The target is an EthD domain-containing protein from Agaricomycetes, and the binder is a nanobody (VHH).

Target: MTIRVVALIKKKEGMTHEEFSDYWGKNHSKIFTSLKAVKQNLIKYNQFHVLPKLQDEFASLGMSLAPYDGAAEFWCEKKEDIFALFSDEEYRQNAVPDEQKFLDRAAVDILVGEDQLKFQKA
Starting nanobody, the first current lead: EVQLVESGGGLVQPGGSLRLSCAASGRTELIMVMAWFRQAPGQEREFVAGITRKRGKTLYADSVRGRFTNSRDNSKNTLYLQMNSLRAEDTAVYYCAASYDYFGFLIDETEGGYYWGQGTLVTVSS

Folding the sequences together gives this model.
Amino acid sequence: MTIRVVALIKKKEGMTHEEFSDYWGKNHSKIFTSLKAVKQNLIKYNQFHVLPKLQDEFASLGMSLAPYDGAAEFWCEKKEDIFALFSDEEYRQNAVPDEQKFLDRAAVDILVGEDQLKFQKA
Amino acid sequence: EVQLVESGGGLVQPGGSLRLSCAASGRTELIMVMAWFRQAPGQEREFVAGITRKRGKTLYADSVRGRFTNSRDNSKNTLYLQMNSLRAEDTAVYYCAASYDYFGFLIDETEGGYYWGQGTLVTVSS
């Protein structure tokens, strides 16, 4: 059974969304994906970046928006894989300090589940 | 890096109470979880209680639930363990632990996930 873990994240206070999205997407992603524990424990890693202009359009139509700036998405075989990754020494030494540059670490919310594909256009 | 110093251990009679403290210093802003573990002679280290920074959620080992209360004073970066109704089997060295982990308590895997204090001895004996 493939597990999908989603970390809903907020940008660090004082950053523009552009600064946050650029650093996370370009700089942090290279640090994170170079970790041995990522290669050993994850099937797939994805970043969902909020599009502020489009999100503002939805809000102007009265839609209720979740208070996050993005989502980090992790696919793994079992729960122990995600625990091994985030308890890993290389992650703590190299990735955690880098997260402080763009991420409000205290504001992270977690979803844990599995994908159930119901439709896909060919 | 985070540094942890435990205090409050000692000798107590069965049925008695003790309050342990753990003072955190250094990069305390990175801490997401604080926890207590204990190790009796000849035994593996075991999870006792933990508390998360976000929402202050607590988790207790079955053996201590209802008797021990974990709490955190964020203004002093201090974790407390109130231990009531102590039993002989609670005798152990108690360790404070801190983690940067978003995913809560690493009950079964203690080495890579936590920064550790030096421990404080609790002896429950007549």

Everything below about structure, binding or better and worse is computed, not measured at the bench.

**Trial 1: R55S/Y100P/F103I**

R55 (CDR2) forms a salt bridge with target D109. In CDR3, Y100 lies against target R92 and V96 and makes a backbone H-bond to R105, while F103 sits among V5, I82, F86 and I110. The variant replaces them with a small polar residue, a proline and a smaller aliphatic.

Annotation for R55S/Y100P/F103I: predicted affinity-reducing. The current lead stays. The model can't place this variant convincingly, so its new contacts are unreadable. A likely factor is the loss of one charge and two aromatic rings together, with no way to split the blame.

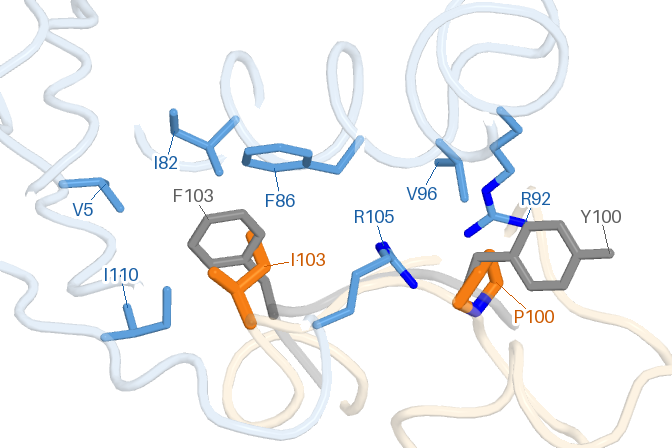
Close-up of Y100P and F103I near target residues F86, R92, V96 and I110, with the old side chains gray, the new ones orange and the target's residues blue. Only one of the repeated predictions is pictured each time, with dashes for its possible hydrogen bonds; the text counts only contacts that most of the models share.

**Trial 2: D101S**

D101 is in CDR3, between two residues with much larger contacts. Its own is marginal, a light touch on target F86. The mutation swaps an acid for a small, neutral, polar side chain.

D101S / the target: predicted favorable. D101S is carried forward. S101 touches F86 just as lightly as D101 did, and binder E111 now comes near target E80, a pairing of like charges that shouldn't help. The contacts don't explain the gain.

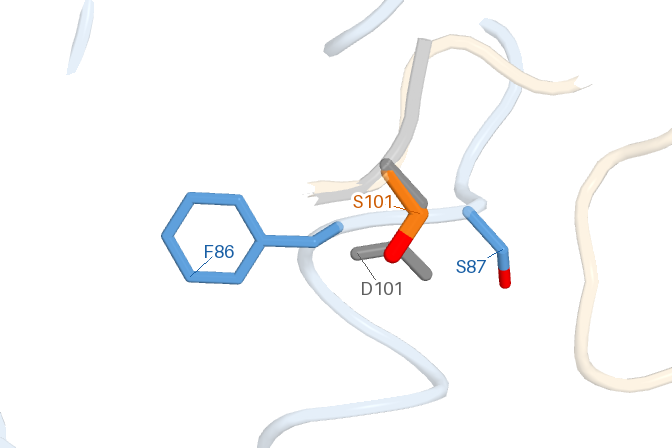
Close-up of D101S, with target residues F86 and S87.

**Trial 3: L106I/G113V/Y115I**

All three are in CDR3. L106 rests on target F83, G113 grazes S87 and R92, and Y115 both stacks against R92 and H-bonds to it. Each mutation brings in a beta-branched aliphatic.

The L106I/G113V/Y115I variant is predicted to lose affinity for the target, so the current lead stays. None of the three new residues keeps a steady target contact, and K54 (CDR2) drops its H-bond to the backbone of A107. Isoleucine can't H-bond through its side chain as tyrosine can, which probably hurts at 115, but the other two mutations may share the cost.

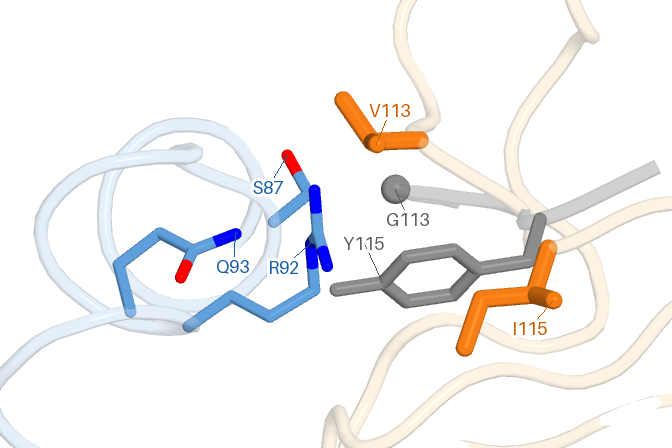
Close-up of G113V and Y115I beside target residues S87, R92 and Q93.

**Trial 4: L30K/R53K/Y115R**

L30 (CDR1) covers target V96 and Q100 and makes a backbone H-bond to R105. R53 (CDR2) grazes A106. Y115 (CDR3) stacks on R92 and H-bonds to it. The variant puts lysine at 30 and 53 and arginine at 115.

It is the L30K/R53K/Y115R variant whose binding is modelled here, and that binding is predicted to be far weaker than the current lead's. The lead stays. There is no trustworthy pose to read contacts from. One plausible problem is charge: K30 and R115 would add positive groups near target R105 and R92, which are positive already.

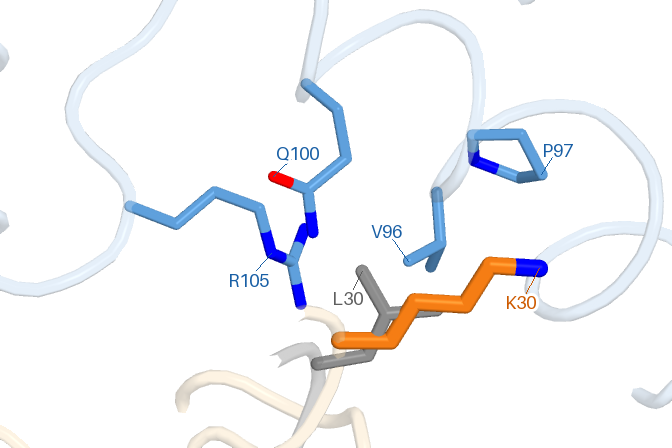
Close-up of L30K, with target residues V96, P97, Q100 and R105.

**Trial 5: Y102N/F103L/G112N**

Y102 (CDR3) lies against target F86, R105 and V108 and H-bonds to E99 and R105. Its neighbor F103 fills a greasy patch made by V5, I82, F83, F86 and I110. G112 only brushes S87. The variant offers asparagine, leucine and asparagine.

Checked Y102N/F103L/G112N in silico; it looks like a serious binder downgrade. The current lead stays. The predicted pose is too uncertain to show what the new residues touch. Losing both aromatic rings from the middle of CDR3 is a reasonable suspect, though G112N came along too.

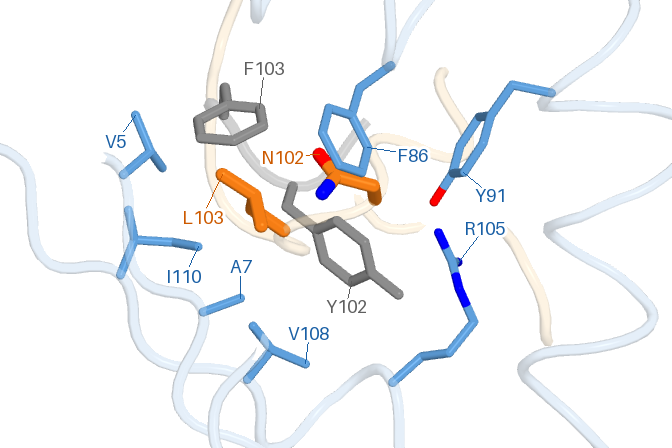
Close-up of Y102N and F103L laid onto the earlier design's pose, near target residues V5, F86, R105, V108 and I110.

**Trial 6: F103T/G112P/G113L**

F103 is again the residue in the V5/I82/F83/F86/I110 patch. G112 brushes target S87, and G113 brushes S87 and R92. Here F103 becomes a small polar threonine, and the two glycines become proline and leucine.

Our model estimated that F103T/G112P/G113L greatly diminished binding. The current lead stays. Once more the contacts can't be read with confidence. Threonine is smaller and more polar than phenylalanine, a poor match for a hydrophobic patch, but the glycine changes could matter as much.

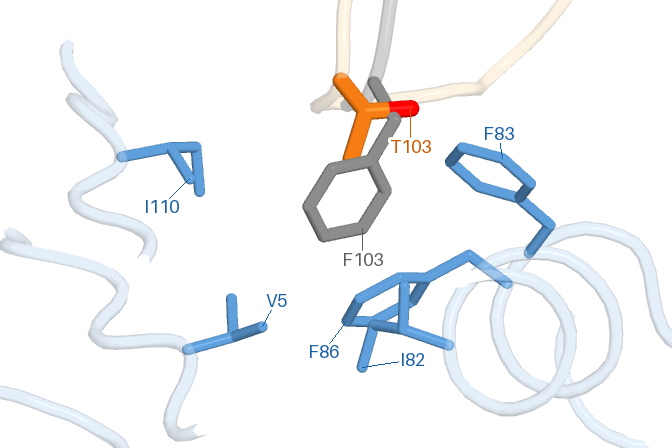
Close-up of F103T, with target residues V5, I82, F83, F86 and I110.

**Trial 7: R53E/R55K/Y102D**

R53 grazes target A106, and R55 holds a salt bridge with D109. Y102 contacts F86, R105 and V108, with H-bonds to E99 and R105. The variant reverses the charge at 53, keeps it at 55, and trades the tyrosine for an acid.

Annotation for R53E/R55K/Y102D: predicted strongly affinity-reducing. The current lead stays. K55 keeps the salt bridge with D109, but E53 and D102 have no steady target contact. K54 gains V108 while losing its H-bond to the backbone of A107. Aspartate lacks tyrosine's ring and would bring negative charge toward E99, which may be a large part of the loss.

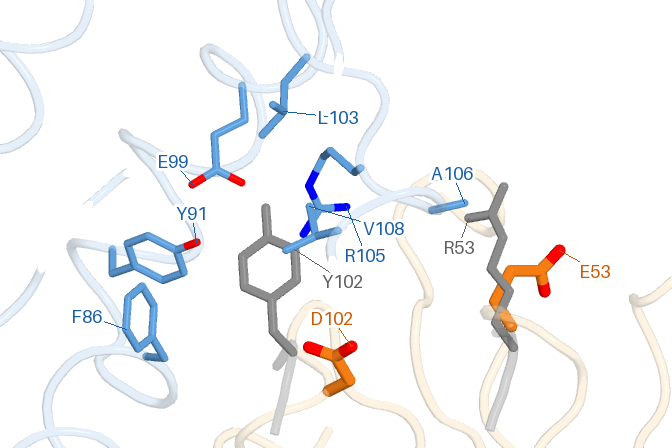
Close-up of R53E and Y102D, with target residues F86, E99, R105, A106 and V108.

**Trial 8: E29D/L30Y/E111G**

E29 (CDR1) barely reaches target Q100. L30 covers V96 and Q100, with a backbone H-bond to R105. E111 (CDR3) makes a backbone H-bond to S87 but holds its acid near E80. The variant shortens one acid, adds an aromatic and removes the other acid.

E29D/L30Y/E111G / the target: predicted favorable. All three mutations are carried forward. Y30 keeps L30's contacts and adds P97, D29 gains a backbone H-bond to Q100, and R53 now settles on A106. G111 loses its S87 bond along with the like-charge clash. The larger contact surface of Y30 probably helps, but the three effects aren't separated.

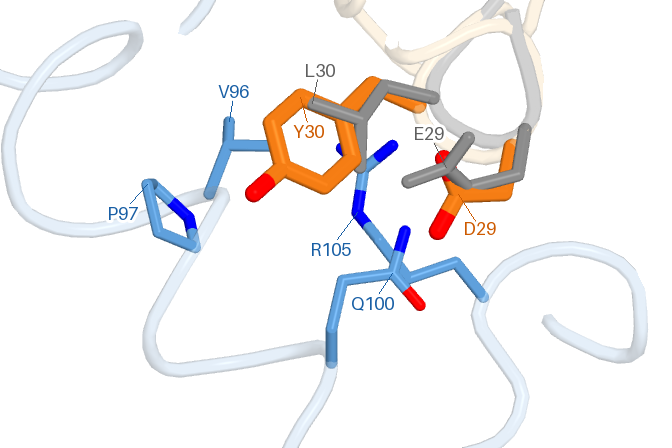
Close-up of E29D and L30Y, with target residues V96, P97, Q100 and R105.

**Trial 9: Y100W/I107T/D108R**

Y100 sits on target R92 and V96 and makes a backbone H-bond to R105. I107 rests on F83, and D108 has no steady contact. All are in CDR3. The variant brings a bigger aromatic, a polar threonine and a charge reversal.

The Y100W/I107T/D108R variant is predicted to gain affinity for the target, and all three mutations are carried forward. W100 H-bonds to the backbone of F86, contacts S87, Y91 and R92, and keeps the backbone H-bond to R105. T107 still rests on F83, and R108 still touches nothing steadily. D29's bond to Q100 and Y115's H-bond to R92 are lost. Tryptophan's size and its ring NH plausibly outweigh that.

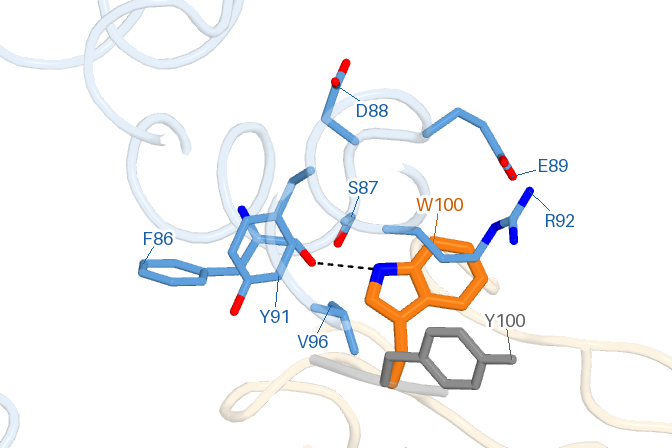
Close-up of Y100W, with target residues F86, S87, Y91, R92 and V96.

**Trial 10: R55G/Y102I/G104S**

In the current lead R55 only grazes target D109. Y102 contacts F86, E99, R105 and V108 and H-bonds to E99 and R105. G104 (CDR3) has no steady contact.

It is the R55G/Y102I/G104S variant whose binding is modelled here, and that binding is predicted to be far weaker than the current lead's. The lead stays. I102 keeps F86 and R105 but loses E99, V108 and both H-bonds, while G55 and S104 touch nothing steadily. Isoleucine's lack of a hydroxyl fits the loss, though G104S can't be cleared.

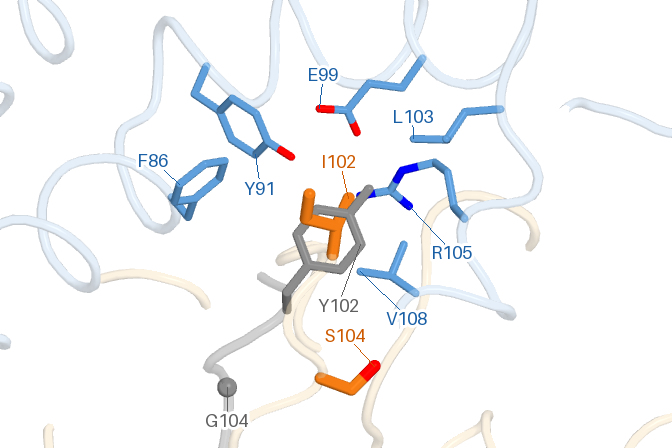
Close-up of Y102I and G104S, with target residues F86, E99, R105 and V108.

**Trial 11: K57R/G104S/G112P**

K57 (CDR2) and G104 have no steady target contact, and G112 just brushes S87. The variant makes a like-charged swap at 57 and replaces two glycines.

Checked K57R/G104S/G112P in silico; it looks like a severe binder downgrade. The current lead stays. P112 sits more firmly on S87, D29 gains H-bonds to Q100, and W100 regains V96, while Y102 loses its packing on E99. Those contacts don't account for so large a drop. Replacing glycines may strain the loop.

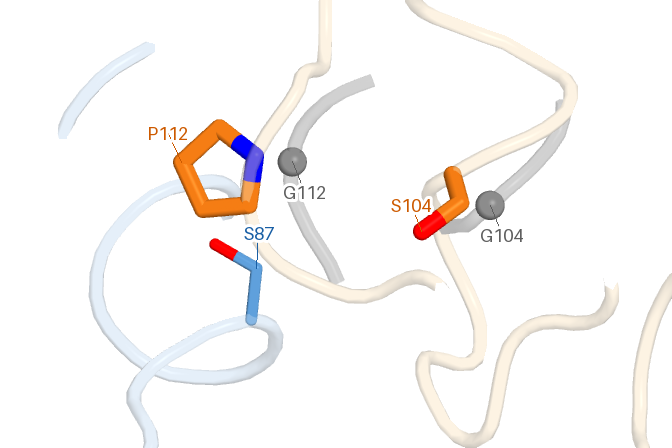
Close-up of G104S and G112P, with target residue S87.

**Trial 12: G104S/L106F/G112P**

G104 is free of the target, L106 rests on target F83, and G112 brushes S87. The variant pairs the two glycine replacements with a larger, aromatic residue at 106.

Our model estimated that G104S/L106F/G112P greatly diminished binding. The current lead stays. F106 still rests on F83, P112 still brushes S87, and D29 gains H-bonds to Q100. Only Y102's packing on E99 goes missing, so the contacts again leave the size of the loss unexplained.

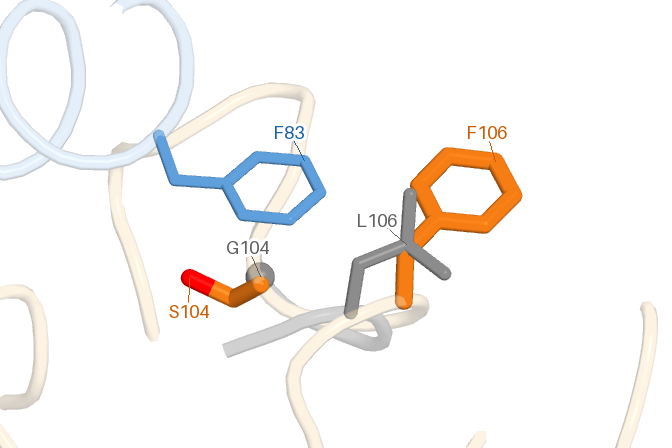
Close-up of G104S and L106F, with target residue F83.

**Trial 13: V33A/G104S/G112P**

V33 (CDR1) has no steady target contact, and neither does G104. G112 brushes S87. V33A trims a hydrophobic side chain alongside the two glycine replacements.

Annotation for V33A/G104S/G112P: predicted strongly affinity-reducing. The current lead stays. The mutated positions look much the same against the target, but Y102 loses F86 and its H-bond to R105, and L106 lets go of F83. The damage appears to be indirect, perhaps through a shifted CDR3, and no single mutation can be blamed.

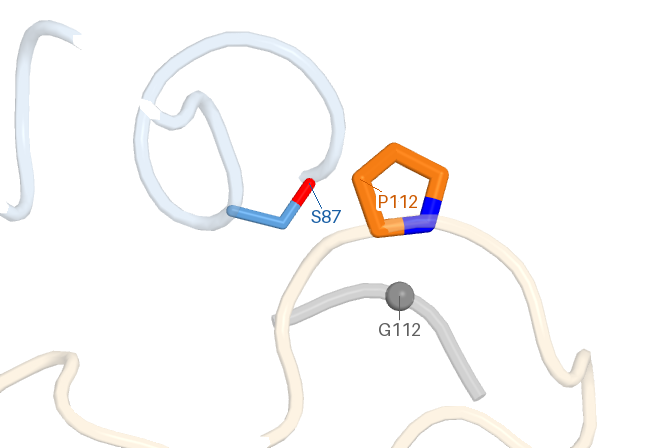
Close-up of G112P, with target residue S87.

**Trial 14: K57R/Y102I/G104S**

K57 and G104 make no steady target contact. Y102 has its usual set: F86, E99, R105 and V108, with H-bonds to E99 and R105.

K57R/Y102I/G104S / the target: predicted strongly unfavorable. The current lead stays. I102 keeps only F86 and R105, and F103, L106 and T107 all come off F83. The missing hydroxyl and ring at 102 are likely contributors, with G104S again in the mix.

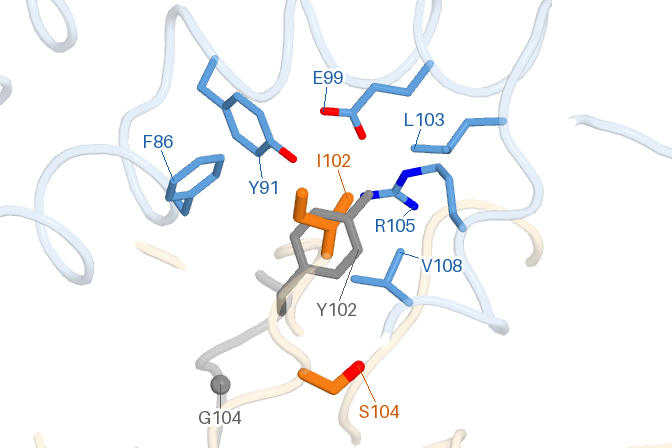
Close-up of Y102I and G104S, with target residues F86, E99, R105 and V108.

**Trial 15: Y30F/M32F/Y115L**

Y30 covers target V96, P97 and Q100 and makes a backbone H-bond to R105. M32 (CDR1) lies on R105, and Y115 lies on R92. The variant removes a hydroxyl at 30, adds a ring at 32 and removes one at 115.

The Y30F/M32F/Y115L variant is predicted to lose affinity for the target, so the current lead stays. F30 keeps V96 and the backbone H-bond but loses P97 and Q100. F32 moves from R105 to A106, R53 lets go of A106, and L115 stays on R92. The thinner CDR1 contact probably contributes.

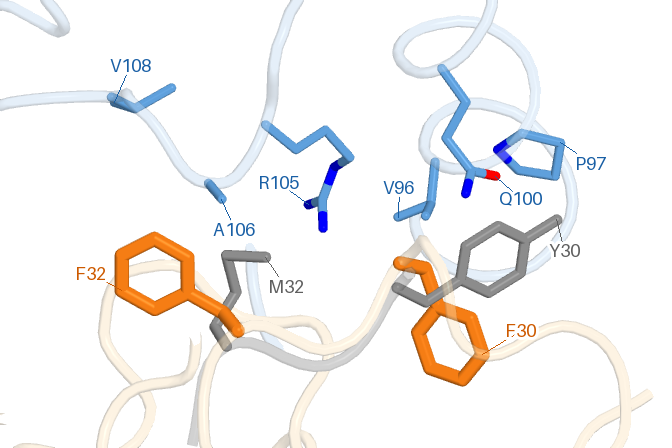
Close-up of Y30F and M32F, with target residues V96, P97, Q100, R105 and A106.

**Where it ends up**

The best design overall is the Trial 9 variant, which carries E29D, L30Y, Y100W, D101S, I107T, D108R and E111G. It is predicted to bind far better than the start.

Final nanobody: EVQLVESGGGLVQPGGSLRLSCAASGRTDYIMVMAWFRQAPGQEREFVAGITRKRGKTLYADSVRGRFTNSRDNSKNTLYLQMNSLRAEDTAVYYCAASWSYFGFLTRETGGGYYWGQGTLVTVSS

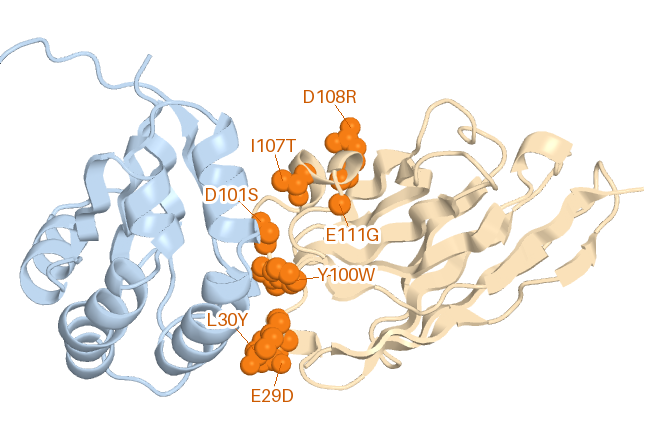
The whole final complex, with the target pale blue, the binder pale orange and the side chains that differ from the start shown as orange spheres.

**What this target wants from a binder**

The predictions favor a CDR3 rich in aromatics. Position 102 wants tyrosine, which covers F86 and V108 and H-bonds to E99 and R105; N, D and I all come with large predicted losses, always in company. Position 103 wants phenylalanine for the hydrophobic patch, since I, L and T all sit in losing variants. At 100, a large aromatic suits the site: tryptophan is in a winning variant, proline in a losing one. Tyrosine at 115 is the safest choice against R92, as I, R and L all appear in losers.

In CDR1, position 30 favors tyrosine over leucine or phenylalanine, and lysine looks risky beside R105. In CDR2, keep K54, which reaches D109 and the backbone of A107 and V108, though it was never mutated. Positive charge at 55 is sensible near D109, but its worth is unproven.

Avoid replacing G104 or G112: every variant that does so is predicted to fall far behind, although neither was tested alone. Avoid extra acid near E80 and E99 as well. Only D101S was tested alone, so the rest are leanings, not proven rules.